The target is a Crp/Fnr family transcriptional regulator from Fusobacterium.

Target sequence: MKEKIEFLKRLPLFFNLNDEEILKVLKFFNGYEKKFSKNNFVFEIGKPIDKIGIILSGEINIIKEDYWGNRNILNKFVKGNIFGEVFAISKSLPLNIAVETSCETTILFLDFSNFSLNSTCIDIEINKFLSNIFAISLKKNILLTEKIEHITKKSIREKILSYLSTMALKKNSNNFDIPFDRQELADYLSVERSALSRELSSMKKDGIIDYKKNNFILHK

Starting nanobody, numbered sequentially along the chain: QVQLQESGGGLVQAGGSLRLSCAASGSSVSDLTVGWYRQAPGKQRELVAVIADGLTQYADSVKGRFTISRDNAKNTVYLQMDSLRPEDTAVYYCNAFSTRGDDGDYWGQGTQVTVSS

All the structures and binding effects we'll discuss are computed predictions, and none has been measured.

We begin with Arg100Val: probably a neutral change, by prediction. In the starting design, this CDR3 arginine only grazes the target's Val78 and Pro179, and valine still brushes Val78. There seems to be little to lose in this pose, and the starting design remains the current lead.

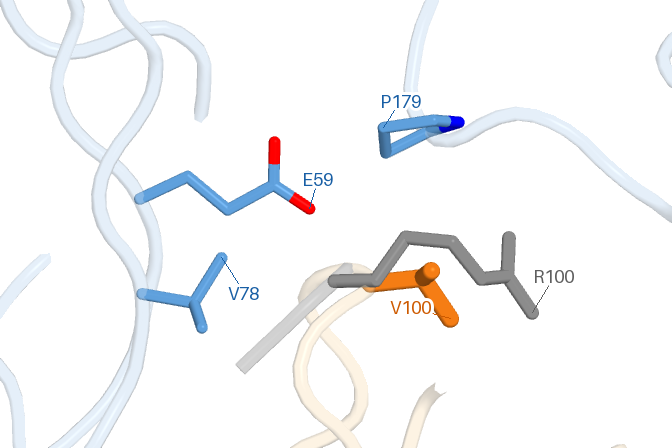
Arg100Val near target Glu59, Val78 and Pro179, with the old binder overlaid on the new pose, the old side chain gray, the new one orange and target residues blue. Each close-up shows one of several predicted models, with close polar atoms joined by dashes; some don't hold up in repeat predictions, and the text doesn't count them.

In the Asp105Ile variant, the binder's predicted hold on the target is much weaker. Asp105, also in CDR3, forms salt bridges with the target's Arg10 and Lys79. Isoleucine offers these positive side chains no opposite charge, which may be why the variant finds no reliable pose.

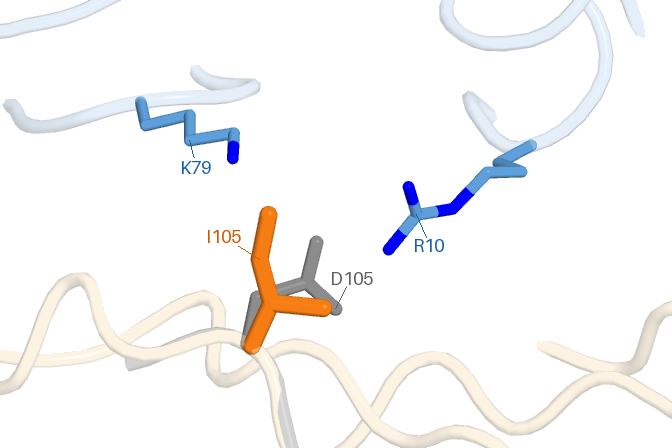
Asp105Ile overlaid on the earlier pose, beside target Arg10 and Lys79.

For Asp105Pro, we'd expect binding to be far weaker than the current lead's. Again the binder cannot be placed with confidence. Proline restricts the backbone, but losing the salt bridges to target Arg10 and Lys79 could be explanation enough.

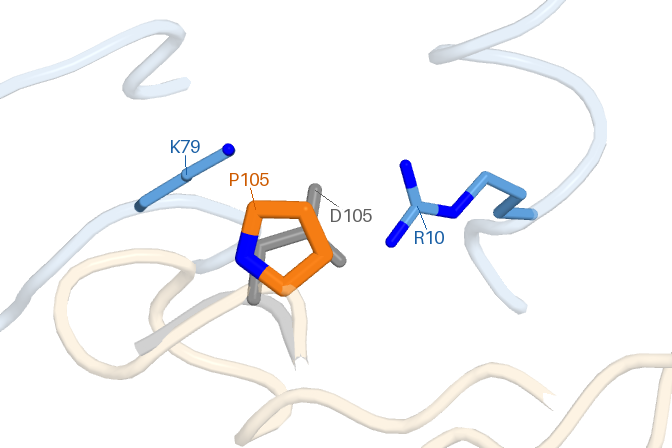
Asp105Pro with target Arg10 and Lys79, laid onto the earlier pose.

Next, Thr99Trp: predicted to be a worse binder. Thr99 in CDR3 rests against the target's Gly80 and hydrogen-bonds through its backbone to target Asn81. With tryptophan, the pose becomes uncertain. Perhaps such a large, rigid ring is hard to fit where the two chains come so close.

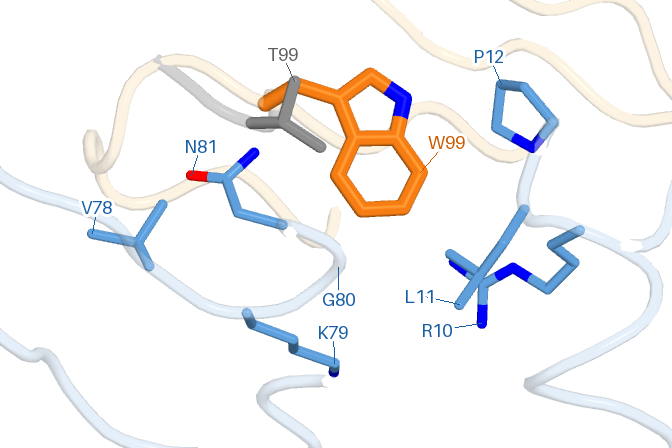
Thr99Trp overlaid on the earlier pose, among target residues including Val78, Lys79, Gly80 and Asn81.

With Phe97Ile, the modelled hold on the target is weaker. This CDR3 phenylalanine lies against the target's Arg10 and Leu11, while the isoleucine variant has no dependable pose. Both side chains are hydrophobic, so shape probably matters: a flat aromatic ring can lie along an arginine in a way that a branched chain cannot.

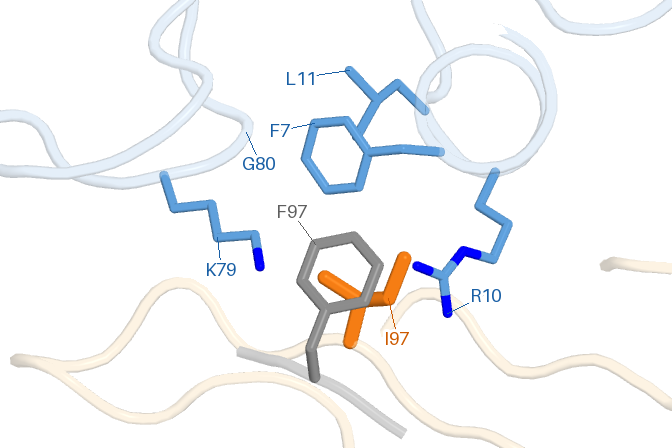
Phe97Ile with target Phe7, Arg10, Leu11, Lys79 and Gly80.

For Thr99Arg, we'd expect binding on par with the current lead's. The binder gives up threonine's contacts with target Gly80 and Asn81, and arginine just skims Val78 and Lys79. So those contacts appear dispensable here, and a long, flexible side chain may bend out of the way where tryptophan could not. We keep threonine.

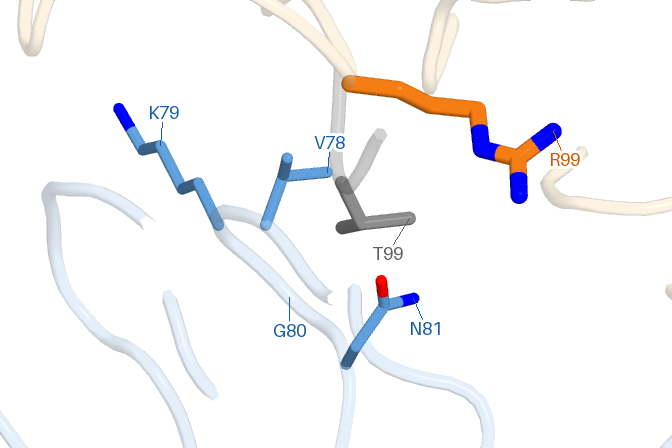
Thr99Arg beside target Val78, Lys79, Gly80 and Asn81.

Over in CDR2, Leu55Gly: a better binder, according to the prediction. Leucine packs against the target's Phe15, and glycine hardly reaches it, so the contacts don't explain the gain. Glycine might let the loop turn more comfortably, but that is a guess. This design becomes the current lead.

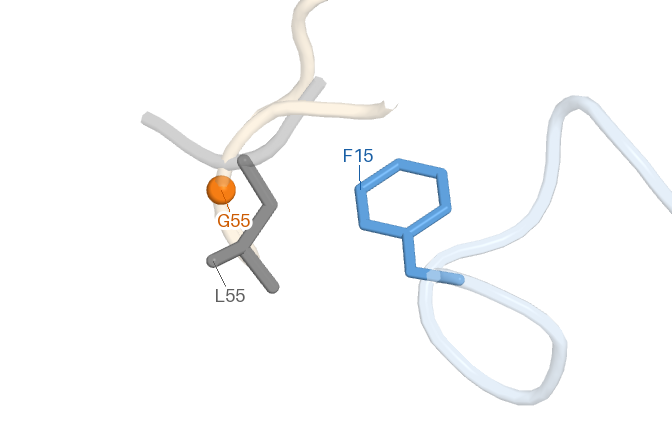
Leu55Gly next to target Phe15.

In the Gly101Thr variant, the predicted hold on the target is stronger. Old and new residues alike make only glancing contact with the target's Val78, but the neighbouring binder residue, Asp102, now settles against it. Threonine allows fewer backbone shapes than glycine, so it may help by organizing CDR3. We carry it forward alongside Gly55.

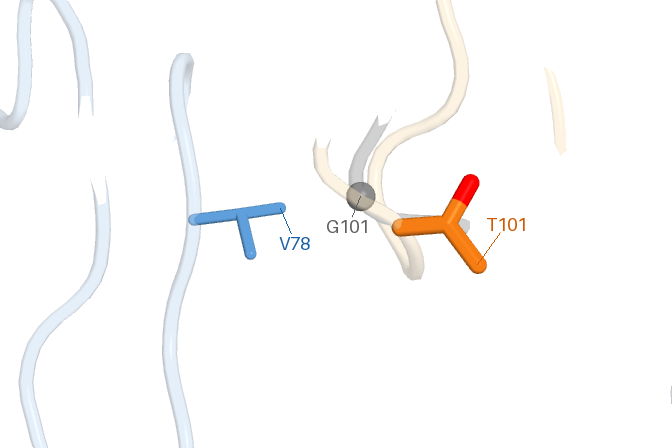
Gly101Thr near target Val78.

For Asp31Gly, we'd expect weaker binding than the current lead's. Asp31 in CDR1 leans on the target's Pro179, whereas glycine makes no lasting contact. Farther away, the binder's Gln57 loses its hydrogen bond to the backbone of target Asn16, suggesting that the mutation also shifts how the nanobody sits.

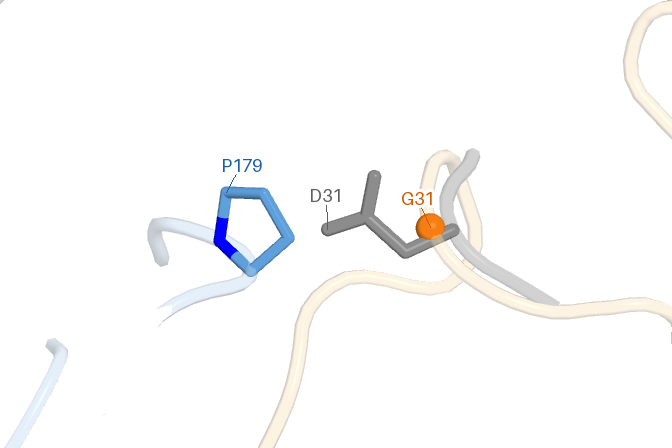
Asp31Gly beside target Pro179.

Now Asp105Leu: predicted to be a much worse binder. The salt bridges to target Arg10 and Lys79 give way to an uncertain pose. Leucine branches at the same point as aspartate, so a roughly similar shape without the charge appears insufficient.

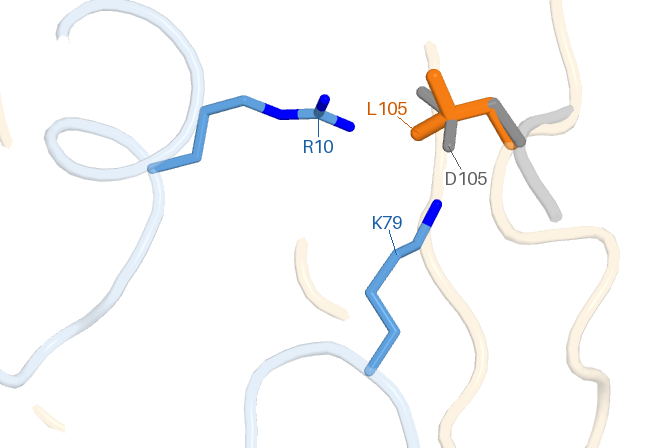
Asp105Leu laid onto the earlier pose, with target Arg10 and Lys79.

With Gln57Tyr, the binder's computed hold on the target is weaker. In the current lead, this CDR2 glutamine packs against target Lys9 and Phe15 and hydrogen-bonds to the backbone of Phe14, Asn16 and Leu17. Tyrosine keeps only the Phe15 contact, and the binder's Asp102 also comes away from target Val78. An amide can both donate and accept hydrogen bonds along an exposed backbone, and tyrosine's hydroxyl, on its rigid ring, apparently cannot stand in.

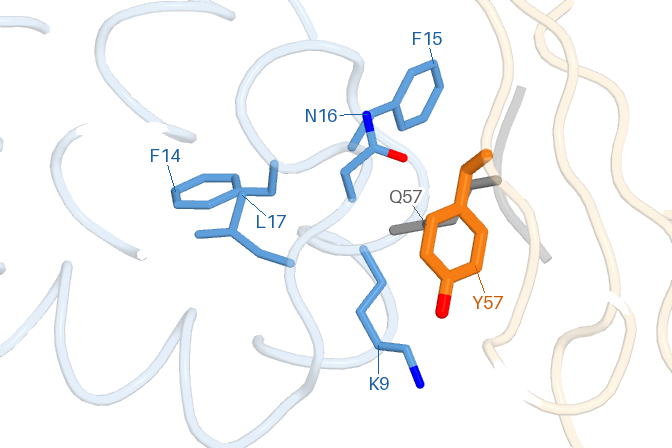
Gln57Tyr with target Lys9, Phe14, Phe15, Asn16 and Leu17.

For Asp105Ser, we'd expect binding to fall far below the current lead's. Serine is small and polar, yet it too leaves the pose in doubt. What it shares with isoleucine, proline and leucine is a lack of charge, which points to the salt bridges with target Arg10 and Lys79 as the essential feature.

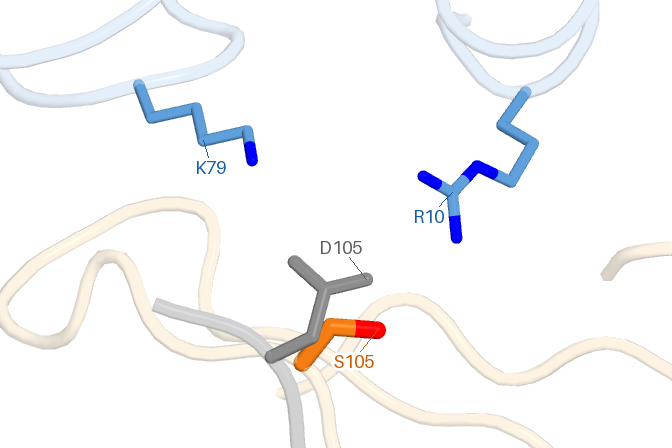
Asp105Ser beside target Arg10 and Lys79.

Then Ser98Ile: a much worse binder in the prediction. This CDR3 serine scarcely meets the target's Val78 and Lys79, and isoleucine has no stable contact at all. Next door, the binder's Thr99 loses its backbone hydrogen bond to target Asn81. Thr99Arg lost that bond without a penalty, so the likelier problem is that a bulky, branched residue distorts the loop.

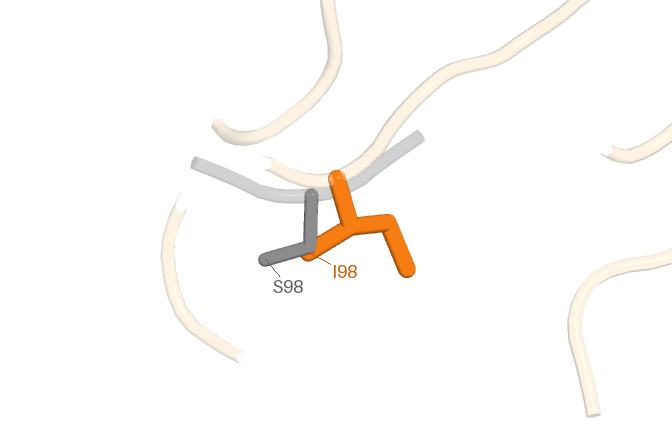
Ser98Ile, with no target residue close enough to be drawn.

In the Asp102Gly variant, the modelled hold on the target is stronger. Aspartate's packing against target Val78 dwindles to a light touch on Val78 and Lys79. Elsewhere, though, the binder's Ala52 gains contact with target Pro12, and its Phe97 with target Phe7. A more flexible CDR3 may let these hydrophobic groups seat more closely. Gly102 joins Gly55 and Thr101 in the current lead.

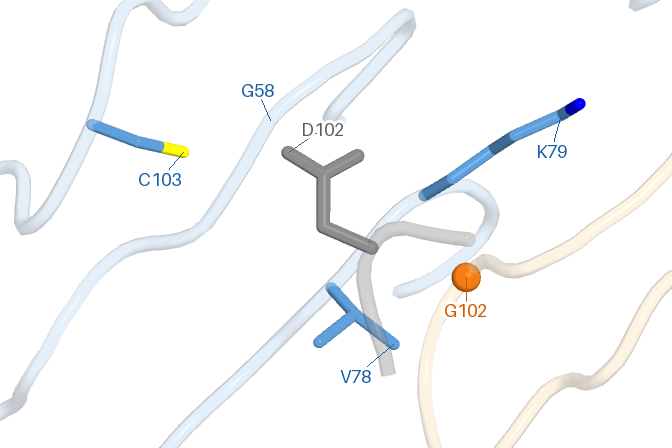
Asp102Gly with target Gly58, Val78, Lys79 and Cys103.

For Arg100Trp, we'd expect far weaker binding than the current lead's. Arg100 now packs against target Pro179, hydrogen-bonds to its backbone and forms a salt bridge with Glu184. Tryptophan trades all that for contact with target Leu143. The binder's Ala52 also loses target Pro12, and its Phe97 loses Phe7 and Lys79. Why was valine tolerated earlier? Plausibly because the arginine was not yet engaged, though tryptophan's bulk may add to the cost.

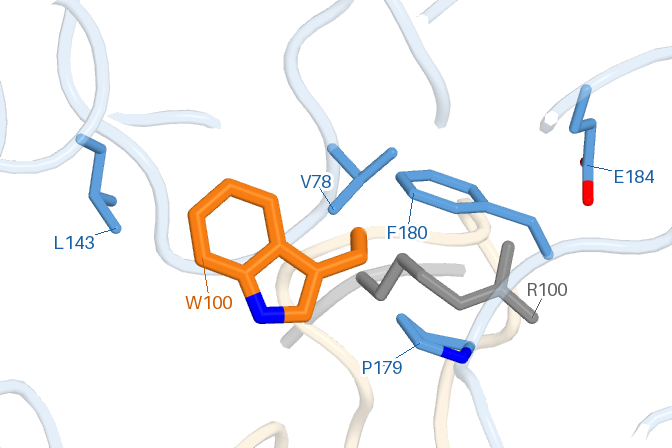
Arg100Trp among target Val78, Leu143, Pro179, Phe180 and Glu184.

Phe97Tyr: predicted to be a much worse binder. Phenylalanine sits against the target's Phe7, Arg10 and Lys79, and tyrosine retains Arg10 and Lys79 but loses Phe7. The only addition is a hydroxyl, which probably fits poorly in this snug, partly hydrophobic spot. We keep phenylalanine.

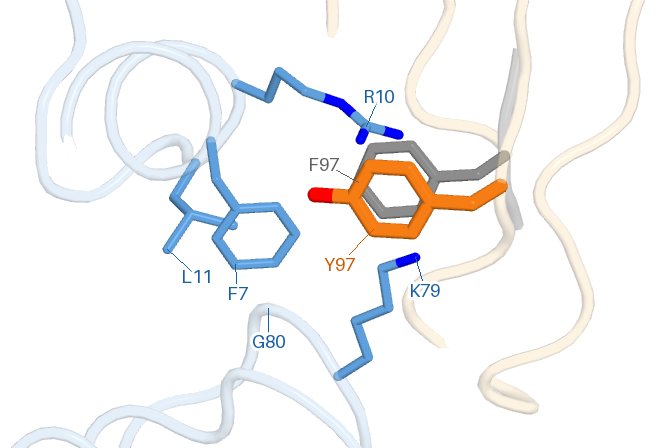
Phe97Tyr with target Phe7, Arg10, Leu11, Lys79 and Gly80.

The best design overall is therefore Leu55Gly/Gly101Thr/Asp102Gly, with a confidently modelled interface and far stronger predicted binding than the starting nanobody.

Its sequence is: QVQLQESGGGLVQAGGSLRLSCAASGSSVSDLTVGWYRQAPGKQRELVAVIADGGTQYADSVKGRFTISRDNAKNTVYLQMDSLRPEDTAVYYCNAFSTRTGDGDYWGQGTQVTVSS

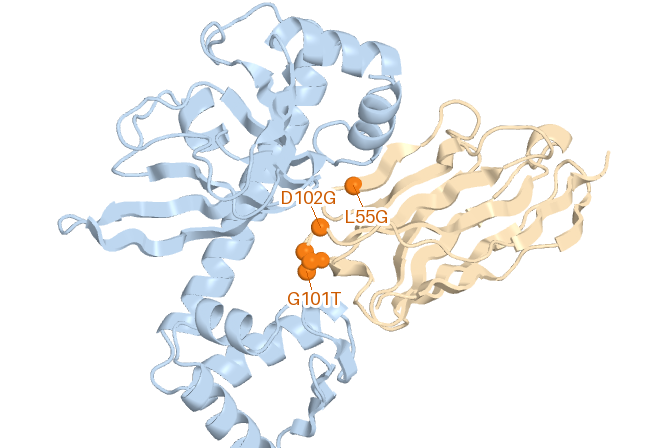
The final complex, with the target pale blue, the binder pale orange and side chains that differ from the start shown as orange spheres.

So what does this target want? Around its Arg10 and Lys79, the predictions favor a negative charge at binder position 105 and a plain aromatic ring at 97, which also reaches target Phe7. They favor glutamine at binder position 57, for the backbone around target Phe15, and arginine at 100, once it can reach target Pro179 and Glu184.

Other contacts support these in the model, although no mutation tested them. The binder's Tyr37 and Asn95 hydrogen-bond to target Arg10, its Val50 and Ala52 cover Phe15, its Asp53 pairs with Lys139, and its Ser28 and Asn72 meet Lys171.

Within the binder's loops, the predictions favor glycine at 55 and 102 and threonine at 101, probably for loop shape more than direct contact. They argue against uncharged residues at 105, isoleucine or tyrosine at 97, tyrosine at 57, glycine at 31, isoleucine at 98, and tryptophan at 99 or 100.